The site on this lipocalin-like domain-containing protein from Parabacteroides posed a mixed chemical problem. It lay mostly on beta strands, where acidic side chains sat among aromatic rings and aliphatic groups. A binder had to cover the nonpolar surface without stripping water from carboxylates and leaving them unpaired.

Target sequence: MIKKNILGLLFLLSTLCLFNSCEDDPYYDDRYDLTSALCSGTWSETYTTNNGEDCYHVLSFYPDWTGSDYYEFYRGNILVRRTEEAFRWHWDDDNYYYPNSIYMDFPDGTYSYFEDIQIRGFQLRGILDEIDVILTME

Starting binder, a nanobody (VHH): EVQLVESGGGLVQPGGSLRLSCTASGMITRFLAMGWYRQAPGNQRELAATITNSGSTEYADSVKGRFTISRDKNTVYLQMNSLKPEDTAVYYCHLLRLLPHGLIVDYWGQGTQVTVSS

Structure prediction before any mutation:
């Protein structure tokens, strides 16, 4: 169960951050290596929404240029909603300021834009729809 | 940042028709709904019509059967038929957006005047 022990996982990640040095994390600046790293695992985060639900969010990128945007929402310990949407993605080669940026195209004709993608150690970082995000490899 | 640009308001006789349009300009991310609210002088802003990202629609009882909402990507339309003097209001485009980390944000247009009078 990936989300089992989320509190324990968050604690372990917090302690790792306290002892971790950024100089020792692998850095991926080659497009081929970054694509491979992005596709090599699933990337998760947890948070509480502004309407009081706890969320487990998993973002996946696949080598065939598809992906999955997965959510579980909880009120207390009760799962109240689960969603998963497939998307297609591609690198945006026209962004001079943030060359490692992607479009994520959803079936309803909308998109997400993920800029300044960096993978360091077990963390996927960047600017998703104008919001700074950090997701952790599962 | 998203900006909502409305058009299509104006003066029309009772029984007439108008079509409002609203385009969300700028970077368009995923959203939950687009729609129209209206505010007559001295009243609170009220829902006229809304359409979700899945295409589900909702109308105020006062406009059902006369108004039709539709959407094409980032543009929402309100076809207003059989207009009555009580439809006179400022009509505001509305976008309900979902941002990362579950942040739900309302965006509003500046409004377009619809006046129904003889």
């Amino acid at each position: 169960m990936i989300k089992k022990n989320i509190l324990g996982l968050l604690f372990l990640l917090s302690t790792l951050c306290l002892f971790n040095s950024c100089e020792d994390d692998p850095y991926y600046d080659d497009r081929y290596d970054l694509t491979s790293a992005l596709c090599s695992g699933t990337w998760s985060e947890t948070y509480t929404t502004n309407n009081g639900e706890d969320c487990y969010h998993v973002l996946s990128f696949y080598p065939d240029w598809t992906g999955s945007d997965y959510y579980e929402f909880y009120r207390g310990n009760i799962l109240v909603r689960r969603t998963e949407e497939a998307f297609r993605w591609h690198w945006d080669d026209d962004n001079y300021y943030y060359p490692n940026s992607i479009y994520m195209d959803f079936p309803d004709g909308t998109y997400s834009y993920f800029e300044d993608i960096q993978i360091r150690g077990f963390q996927l970082r960047g600017i998703l729809d104008e919001i700074d995000v950090i997701l952790t490899m599962e | 940042e998203v900006q909502l640009v409305e058009s299509g308001g104006g003066l029309v006789q009772p029984g007439g028709s108008l079509r409002l349009s609203c385009t969300a300009s700028g970077m368009i991310t995923r959203f939950l709904a687009m729609g129209w609210y209206r505010q007559a002088p001295g009243n609170q802003r009220e829902l006229a019509a809304t359409i979700t990202n899945s295409g589900s629609t909702e109308y105020a009882d006062s406009v059902k059967g006369r108004f039709t909402i539709s959407r094409d990507k980032n543009t929402v339309y309100l076809q207003m038929n059989s207009l009555k003097p009580e439809d006179t209001a400022v009509y505001y485009c509305h976008l309900l957006r979902l941002l990362p980390h579950g942040l739900i944000v309302d965006y509003w247009g500046q409004g377009t005047q619809v006046t129904v009078s003889s």

Numbering ran sequentially along each chain rather than by an antibody scheme. All structures were predicted, and each effect came from comparing computed interfaces, with nothing measured. Each mutant was made from the parent sequence, meaning the best design up to that point. The starting nanobody could not be placed reliably on the target.

## Mutant 1: T29S+L103P+I104V

The combination of T29S in CDR1 with L103P+I104V in CDR3 was expected to hurt. These changes trimmed nonpolar side chains and introduced a proline, which restricts the backbone. Neither this mutant nor the parent sequence had a dependable binding mode, so no particular contact could be blamed. The changes were dropped.

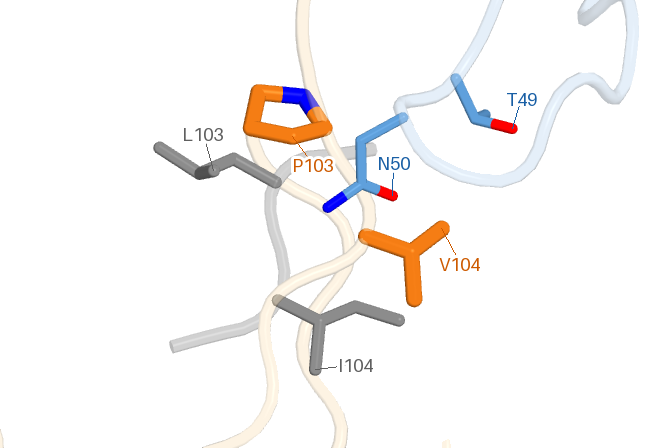
Binder changes I104V and L103P near target Thr49 and Asn50, with old side chains in gray, new ones in orange and target residues in blue. These views use one predicted model apiece and draw its polar contacts as dashes; the discussion ignores those that don't recur across predictions.

## Mutant 2: N53Y+R97T

For N53Y+R97T, the predicted effect was negative. CDR2 gained an aromatic ring while CDR3 lost a positive charge. Losing arginine was plausibly unfavorable against an acidic target, but the placement remained too uncertain to support a structural explanation. The parent sequence was retained.

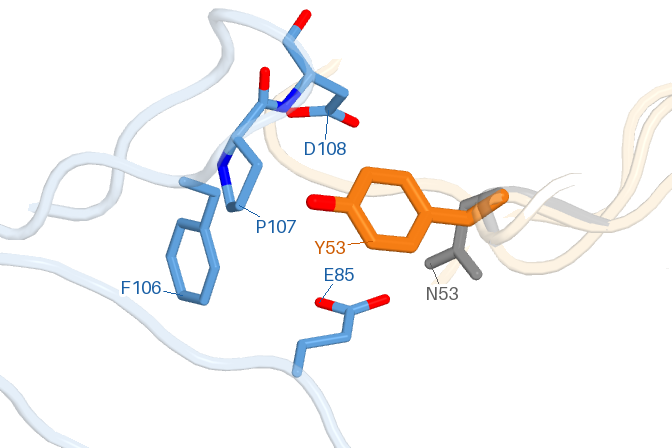
N53Y, with the old binder laid onto the new pose, beside target Glu85, Phe106, Pro107 and Asp108.

## Mutant 3: T29I+N53S

T29I+N53S made essentially no predicted difference. Binder position 29 in CDR1 became more hydrophobic, and position 53 in CDR2 became smaller while staying polar. The nanobody still had no well-defined position on the target, and neither change was kept.

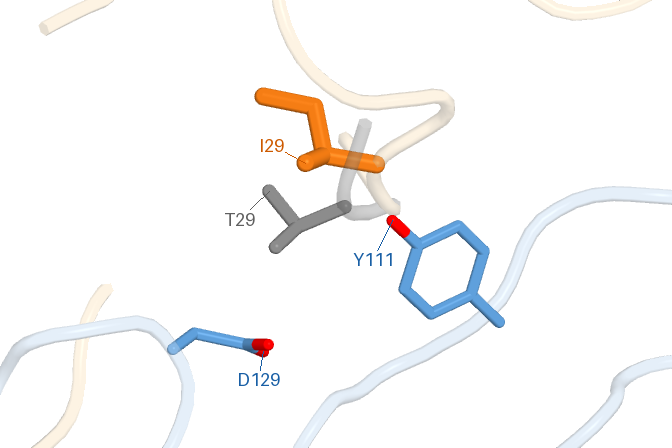
T29I shown with target Tyr111 and Asp129.

## Mutant 4: T29I+F31T+H101W

Together, T29I+F31T+H101W were expected to hurt. The isoleucine returned to CDR1, now with the loss of a nearby phenyl ring and the addition of a bulky indole in CDR3. With no trustworthy complex before or after, contacts could not explain the decline, and the set was discarded.

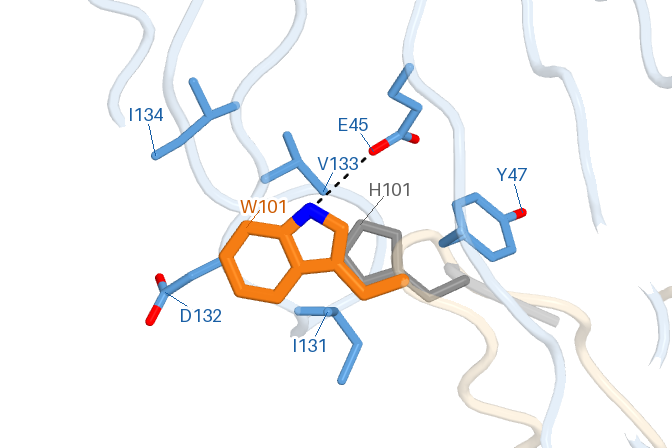
H101W shown with target Glu45, Tyr47 and the stretch from Ile131 to Ile134.

## Mutant 5: F31Y+T52Y+H101Y

The predicted effect of F31Y+T52Y+H101Y was neutral. Each CDR received a tyrosine, which can both pack and form hydrogen bonds. That versatility did not settle the nanobody into a credible orientation, and the starting design remained the parent sequence.

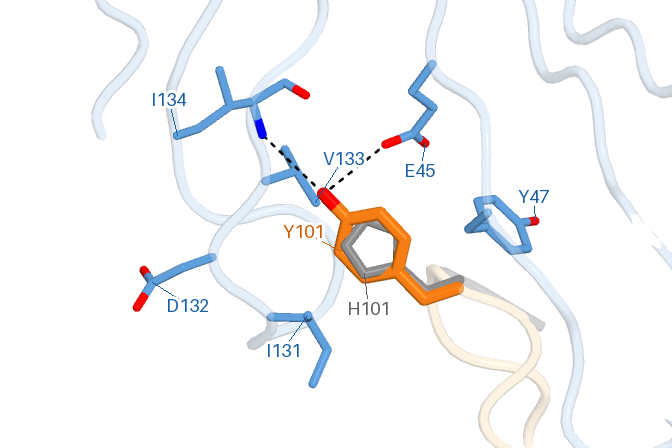
H101Y shown with target Glu45, Tyr47, Ile131 and Val133.

## Mutant 6: G26R+T29R

G26R+T29R, both in CDR1, had a large positive predicted effect. Where the parent sequence had offered no reliable contacts, a defined interface now appeared. Binder Arg26 lay against target Tyr113 and formed a salt bridge with Glu115. Binder Arg29 paired with target Asp69 and Glu85, rested on Phe106, and made a backbone-to-backbone hydrogen bond with Tyr111.

Arginine probably suited this surface because its charged tip can engage carboxylates while its long stem and flat guanidinium group cover aromatic rings. The main-chain bond may also have fixed the register of CDR1 along the target strand. Neither change was tested alone, so the credit belonged to the pair, and both entered the parent sequence.

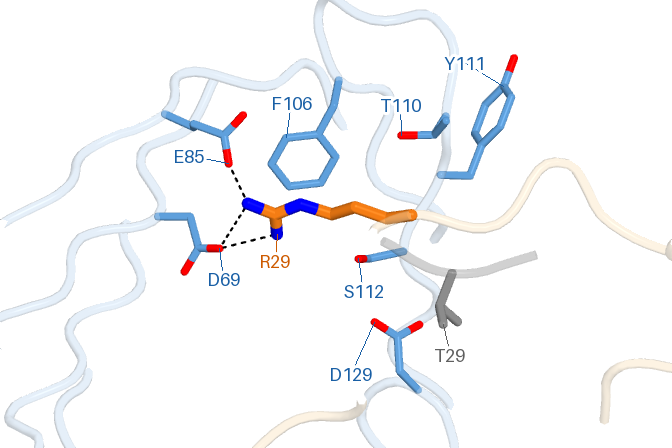
T29R among target Asp69, Glu85, Phe106 and Tyr111.

## Mutant 7: R26Y+R30T+Y107R

R26Y+R30T+Y107R was expected to hurt badly. In the parent sequence, CDR1 Arg26 engaged target Tyr113 and Glu115, and CDR1 Arg30 formed salt bridges with target Asp69 and Glu85. In CDR3, Tyr107 leaned on target Glu130 and hydrogen-bonded to it.

The mutant could no longer be placed with confidence. Removing positive charges from CDR1 was a likely cause, although the change at binder position 107 could also have contributed. None of the changes was carried forward.

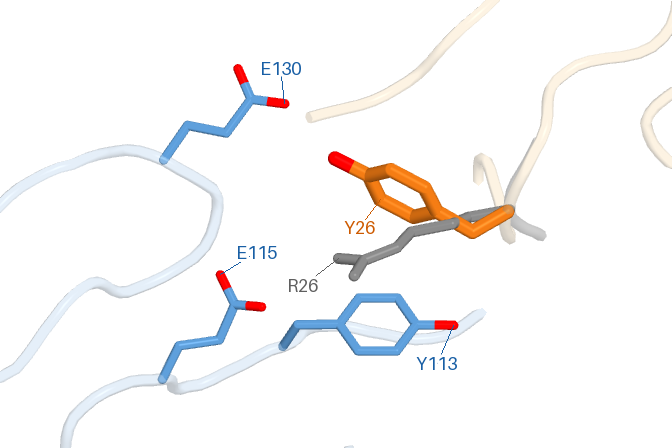
R26Y, with the mutant laid onto the earlier design's pose, near target Tyr113, Glu115 and Glu130.

## Mutant 8: R29K+L99I+L103V

With R29K+L99I+L103V, the predicted effect was strongly negative. Binder Arg29 had bridged target Asp69 and Glu85, while Leu99 and Leu103 in CDR3 had both pressed against target Ile131. After the changes, no reliable binding mode remained.

Each change preserved chemical class but altered shape. Lysine lacks the broad hydrogen-bonding edge of arginine, and isoleucine and valine branch closer to the backbone than leucine. The result suggested that geometry mattered in at least one of these places, and the parent sequence stood.

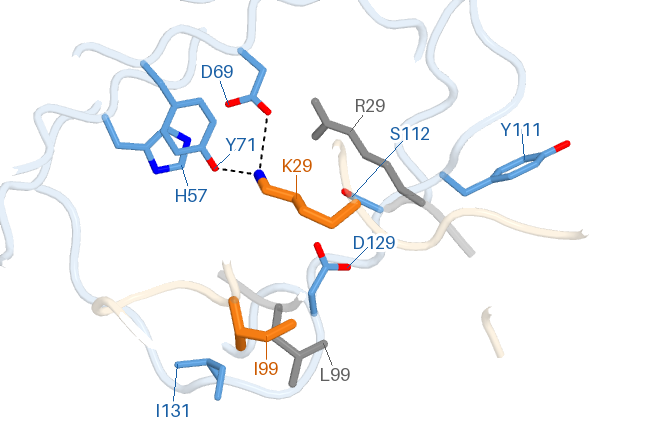
R29K and L99I shown with target Asp69, Tyr71, Tyr111, Asp129 and Ile131.

## Mutant 9: I28V+H101Y+G102Q

The changes I28V+H101Y+G102Q were expected to help. In CDR1, Val28 only grazed target Thr110 and Tyr111, as isoleucine had. In CDR3, Tyr101 preserved the histidine's hydrogen bond to target Glu45 and its packing against Glu45, Tyr47 and Ile131, and also reached Val133. Binder Gly102 had scarcely met target Tyr47, whereas Gln102 hydrogen-bonded to it and lay against target Thr49 and Phe73.

Wider coverage by CDR3 probably outweighed the accompanying loss of contact between binder Leu103 and target Ile131, though no change was isolated. H101Y had also appeared in the neutral mutant 5, so any benefit may have depended on its companions or on an anchored CDR1. All three changes were kept.

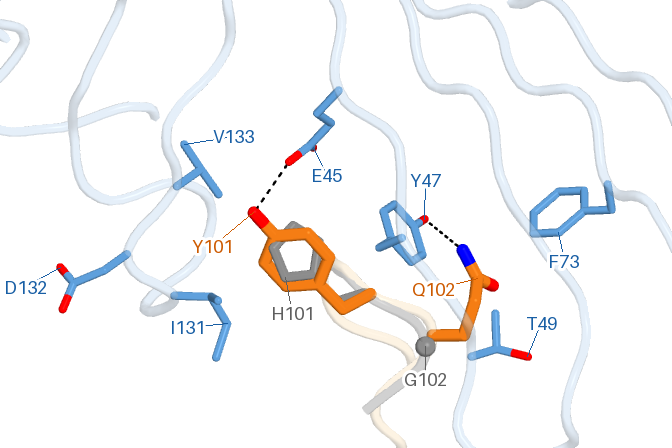
H101Y and G102Q beside target Glu45, Tyr47, Thr49, Phe73, Ile131 and Val133.

## Mutant 10: M27N

M27N was expected neither to help nor to hurt. Met27 in CDR1 had rested on target Tyr111 and shared a main-chain hydrogen bond with it. Asparagine preserved that bond, gave up the packing, and added a hydrogen bond to the backbone of target Gly109. The exchange apparently balanced out, and methionine stayed.

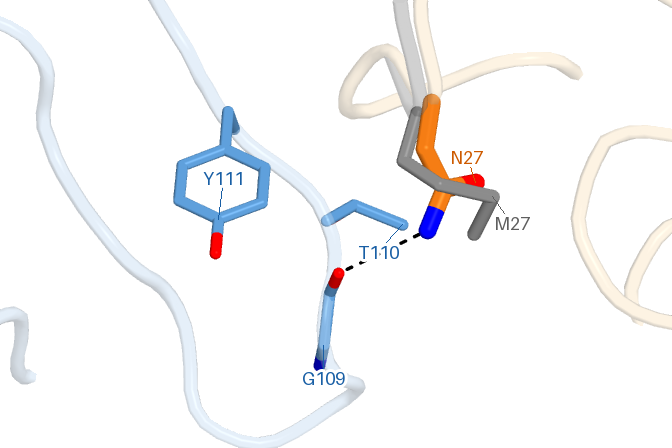
M27N alongside target Gly109, Thr110 and Tyr111.

## Mutant 11: F31I

The predicted effect of F31I was positive. Neither phenylalanine nor isoleucine at this CDR1 position made persistent contact with the target, so contacts did not explain the gain. A smaller, beta-branched residue may have favored a useful loop shape next to binder Arg29 and Arg30. Ile31 joined the parent sequence.

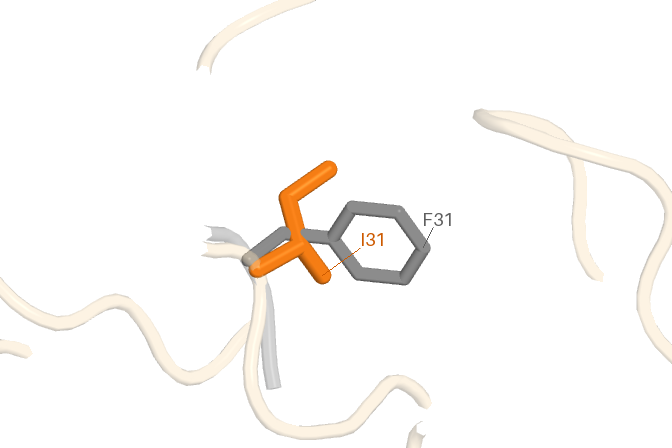
F31I, with no target residue close enough to be drawn.

## Mutant 12: S54D

S54D left the prediction about where it was. This CDR2 position had no lasting contact with the target as either serine or aspartate. Elsewhere, binder Arg30 regained a salt bridge to target Glu85 that the parent sequence by then lacked, but no net benefit followed. Serine was retained.

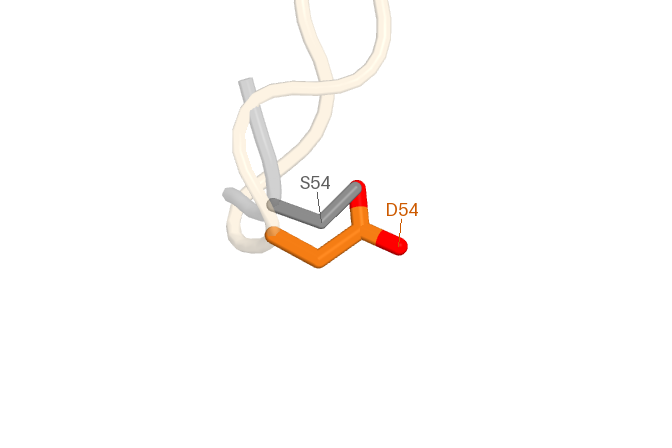
S54D, with no target residue within drawing range.

## Mutant 13: Y101G+Y107V

Y101G+Y107V produced a large negative predicted effect. Binder Tyr101 had hydrogen-bonded to target Glu45 and covered Tyr47, Ile131 and Val133, while binder Tyr107 had engaged target Glu130. Glycine and valine offered neither rings nor hydroxyls, and the modelled complex became unreliable. At least one of these CDR3 tyrosines therefore seemed important, although glycine could also have loosened the loop. Both tyrosines stayed.

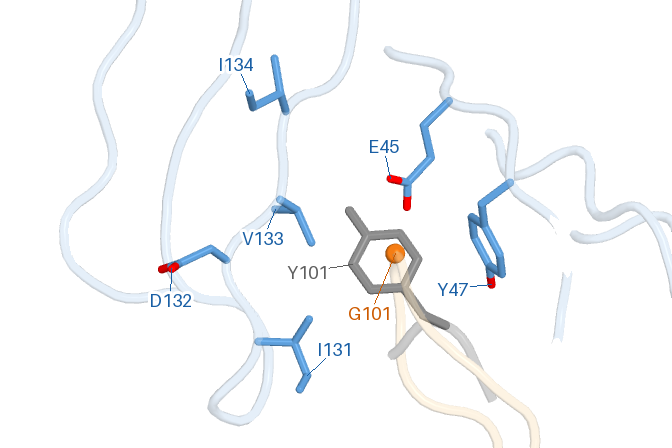
Y101G shown with target Glu45, Tyr47, Ile131 and Val133.

## Mutant 14: Q102Y+Y107R

In CDR3, Q102Y+Y107R was expected to hurt. Binder Tyr102 met target Thr49 and Phe73, just as glutamine had. Binder Arg107 replaced the tyrosine's hydrogen bond and packing at target Glu130 with a salt bridge. Binder Arg97 also gained a salt bridge to Glu130, but stopped packing against target Asp129.

Extra charge pairing thus did not ensure improvement. Salt bridges on this target loop may have repaid less than the lost packing, or the ring at position 102 may have fitted less comfortably. Both changes were set aside.

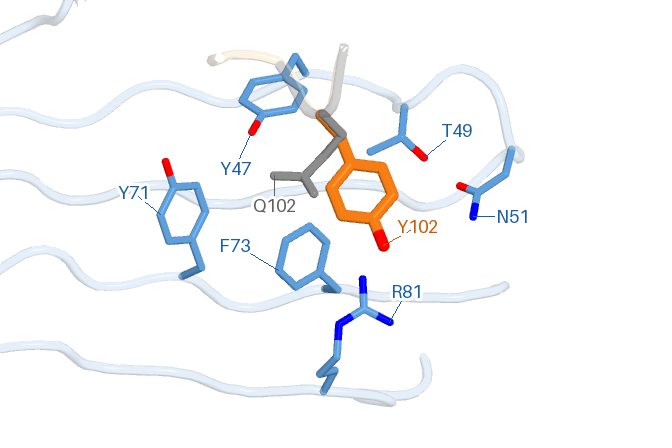
Q102Y near target Tyr47, Thr49, Tyr71 and Phe73.

## Mutant 15: L99Y+Y101K+Y107L

L99Y+Y101K+Y107L was expected to hurt severely. Binder Leu99 had sat against target Ile131, binder Tyr101 had spanned the patch around target Glu45 and Tyr47, and binder Tyr107 had bonded to target Glu130. The mutant had no dependable placement. Crowding at position 99, loss of the ring at 101 and loss of the hydroxyl at 107 were all possible causes within CDR3. The parent sequence was unchanged.

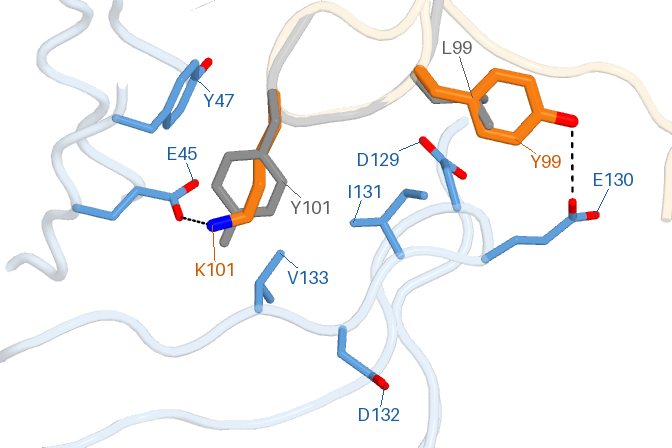
Y101K and L99Y shown with target Glu45, Tyr47 and the stretch from Asp129 to Val133.

## What the predictions favored

The best design was mutant 11, which carried G26R+I28V+T29R+F31I+H101Y+G102Q. Its interface was modelled with confidence and was predicted to be far better than that of the starting nanobody.

Final sequence: EVQLVESGGGLVQPGGSLRLSCTASRMVRRILAMGWYRQAPGNQRELAATITNSGSTEYADSVKGRFTISRDKNTVYLQMNSLKPEDTAVYYCHLLRLLPYQLIVDYWGQGTQVTVSS

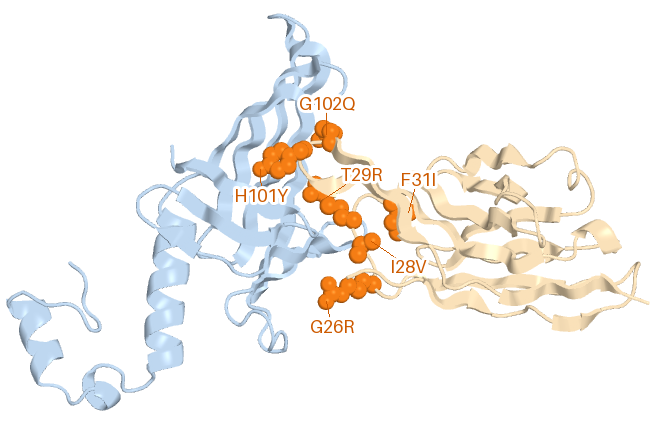
The whole final complex, with the target in pale blue, the binder in pale orange and side chains that differ from the start as orange spheres.

In CDR1, the predictions favored arginine at positions 26, 29 and 30. In the final model, Arg29 bridged target Asp69 and Glu85 and lay on Phe106, while Arg30 also paired with Asp69. Arg26 rested on target Tyr113, although its earlier salt bridge was absent. The backbones of binder residues 27 and 29 bonded to target Tyr111, with either methionine or asparagine tolerated at 27. Isoleucine was preferred to phenylalanine at 31, apparently for indirect reasons.

In CDR3, they favored nonpolar packing combined with well-placed polar groups. Binder Leu99, Pro100, Tyr101 and Leu103 gathered around target Ile131, and Gln102 covered target Thr49 and Phe73. Tyrosines at 101 and 107 supplied both packing and hydrogen bonds to target Glu45 and Glu130, respectively, while Arg97 paired with target Asp129.

The predictions argued against replacing the CDR1 arginines, reshaping the CDR3 leucines, or exchanging Tyr101 and Tyr107 for small, aliphatic or basic residues. Those warnings came from combined changes, so the cost at each position remained uncertain. Overall, the favored binder brought arginines to target Asp69 and Glu85, and met the region around Ile131 with hydrophobic side chains and tyrosines.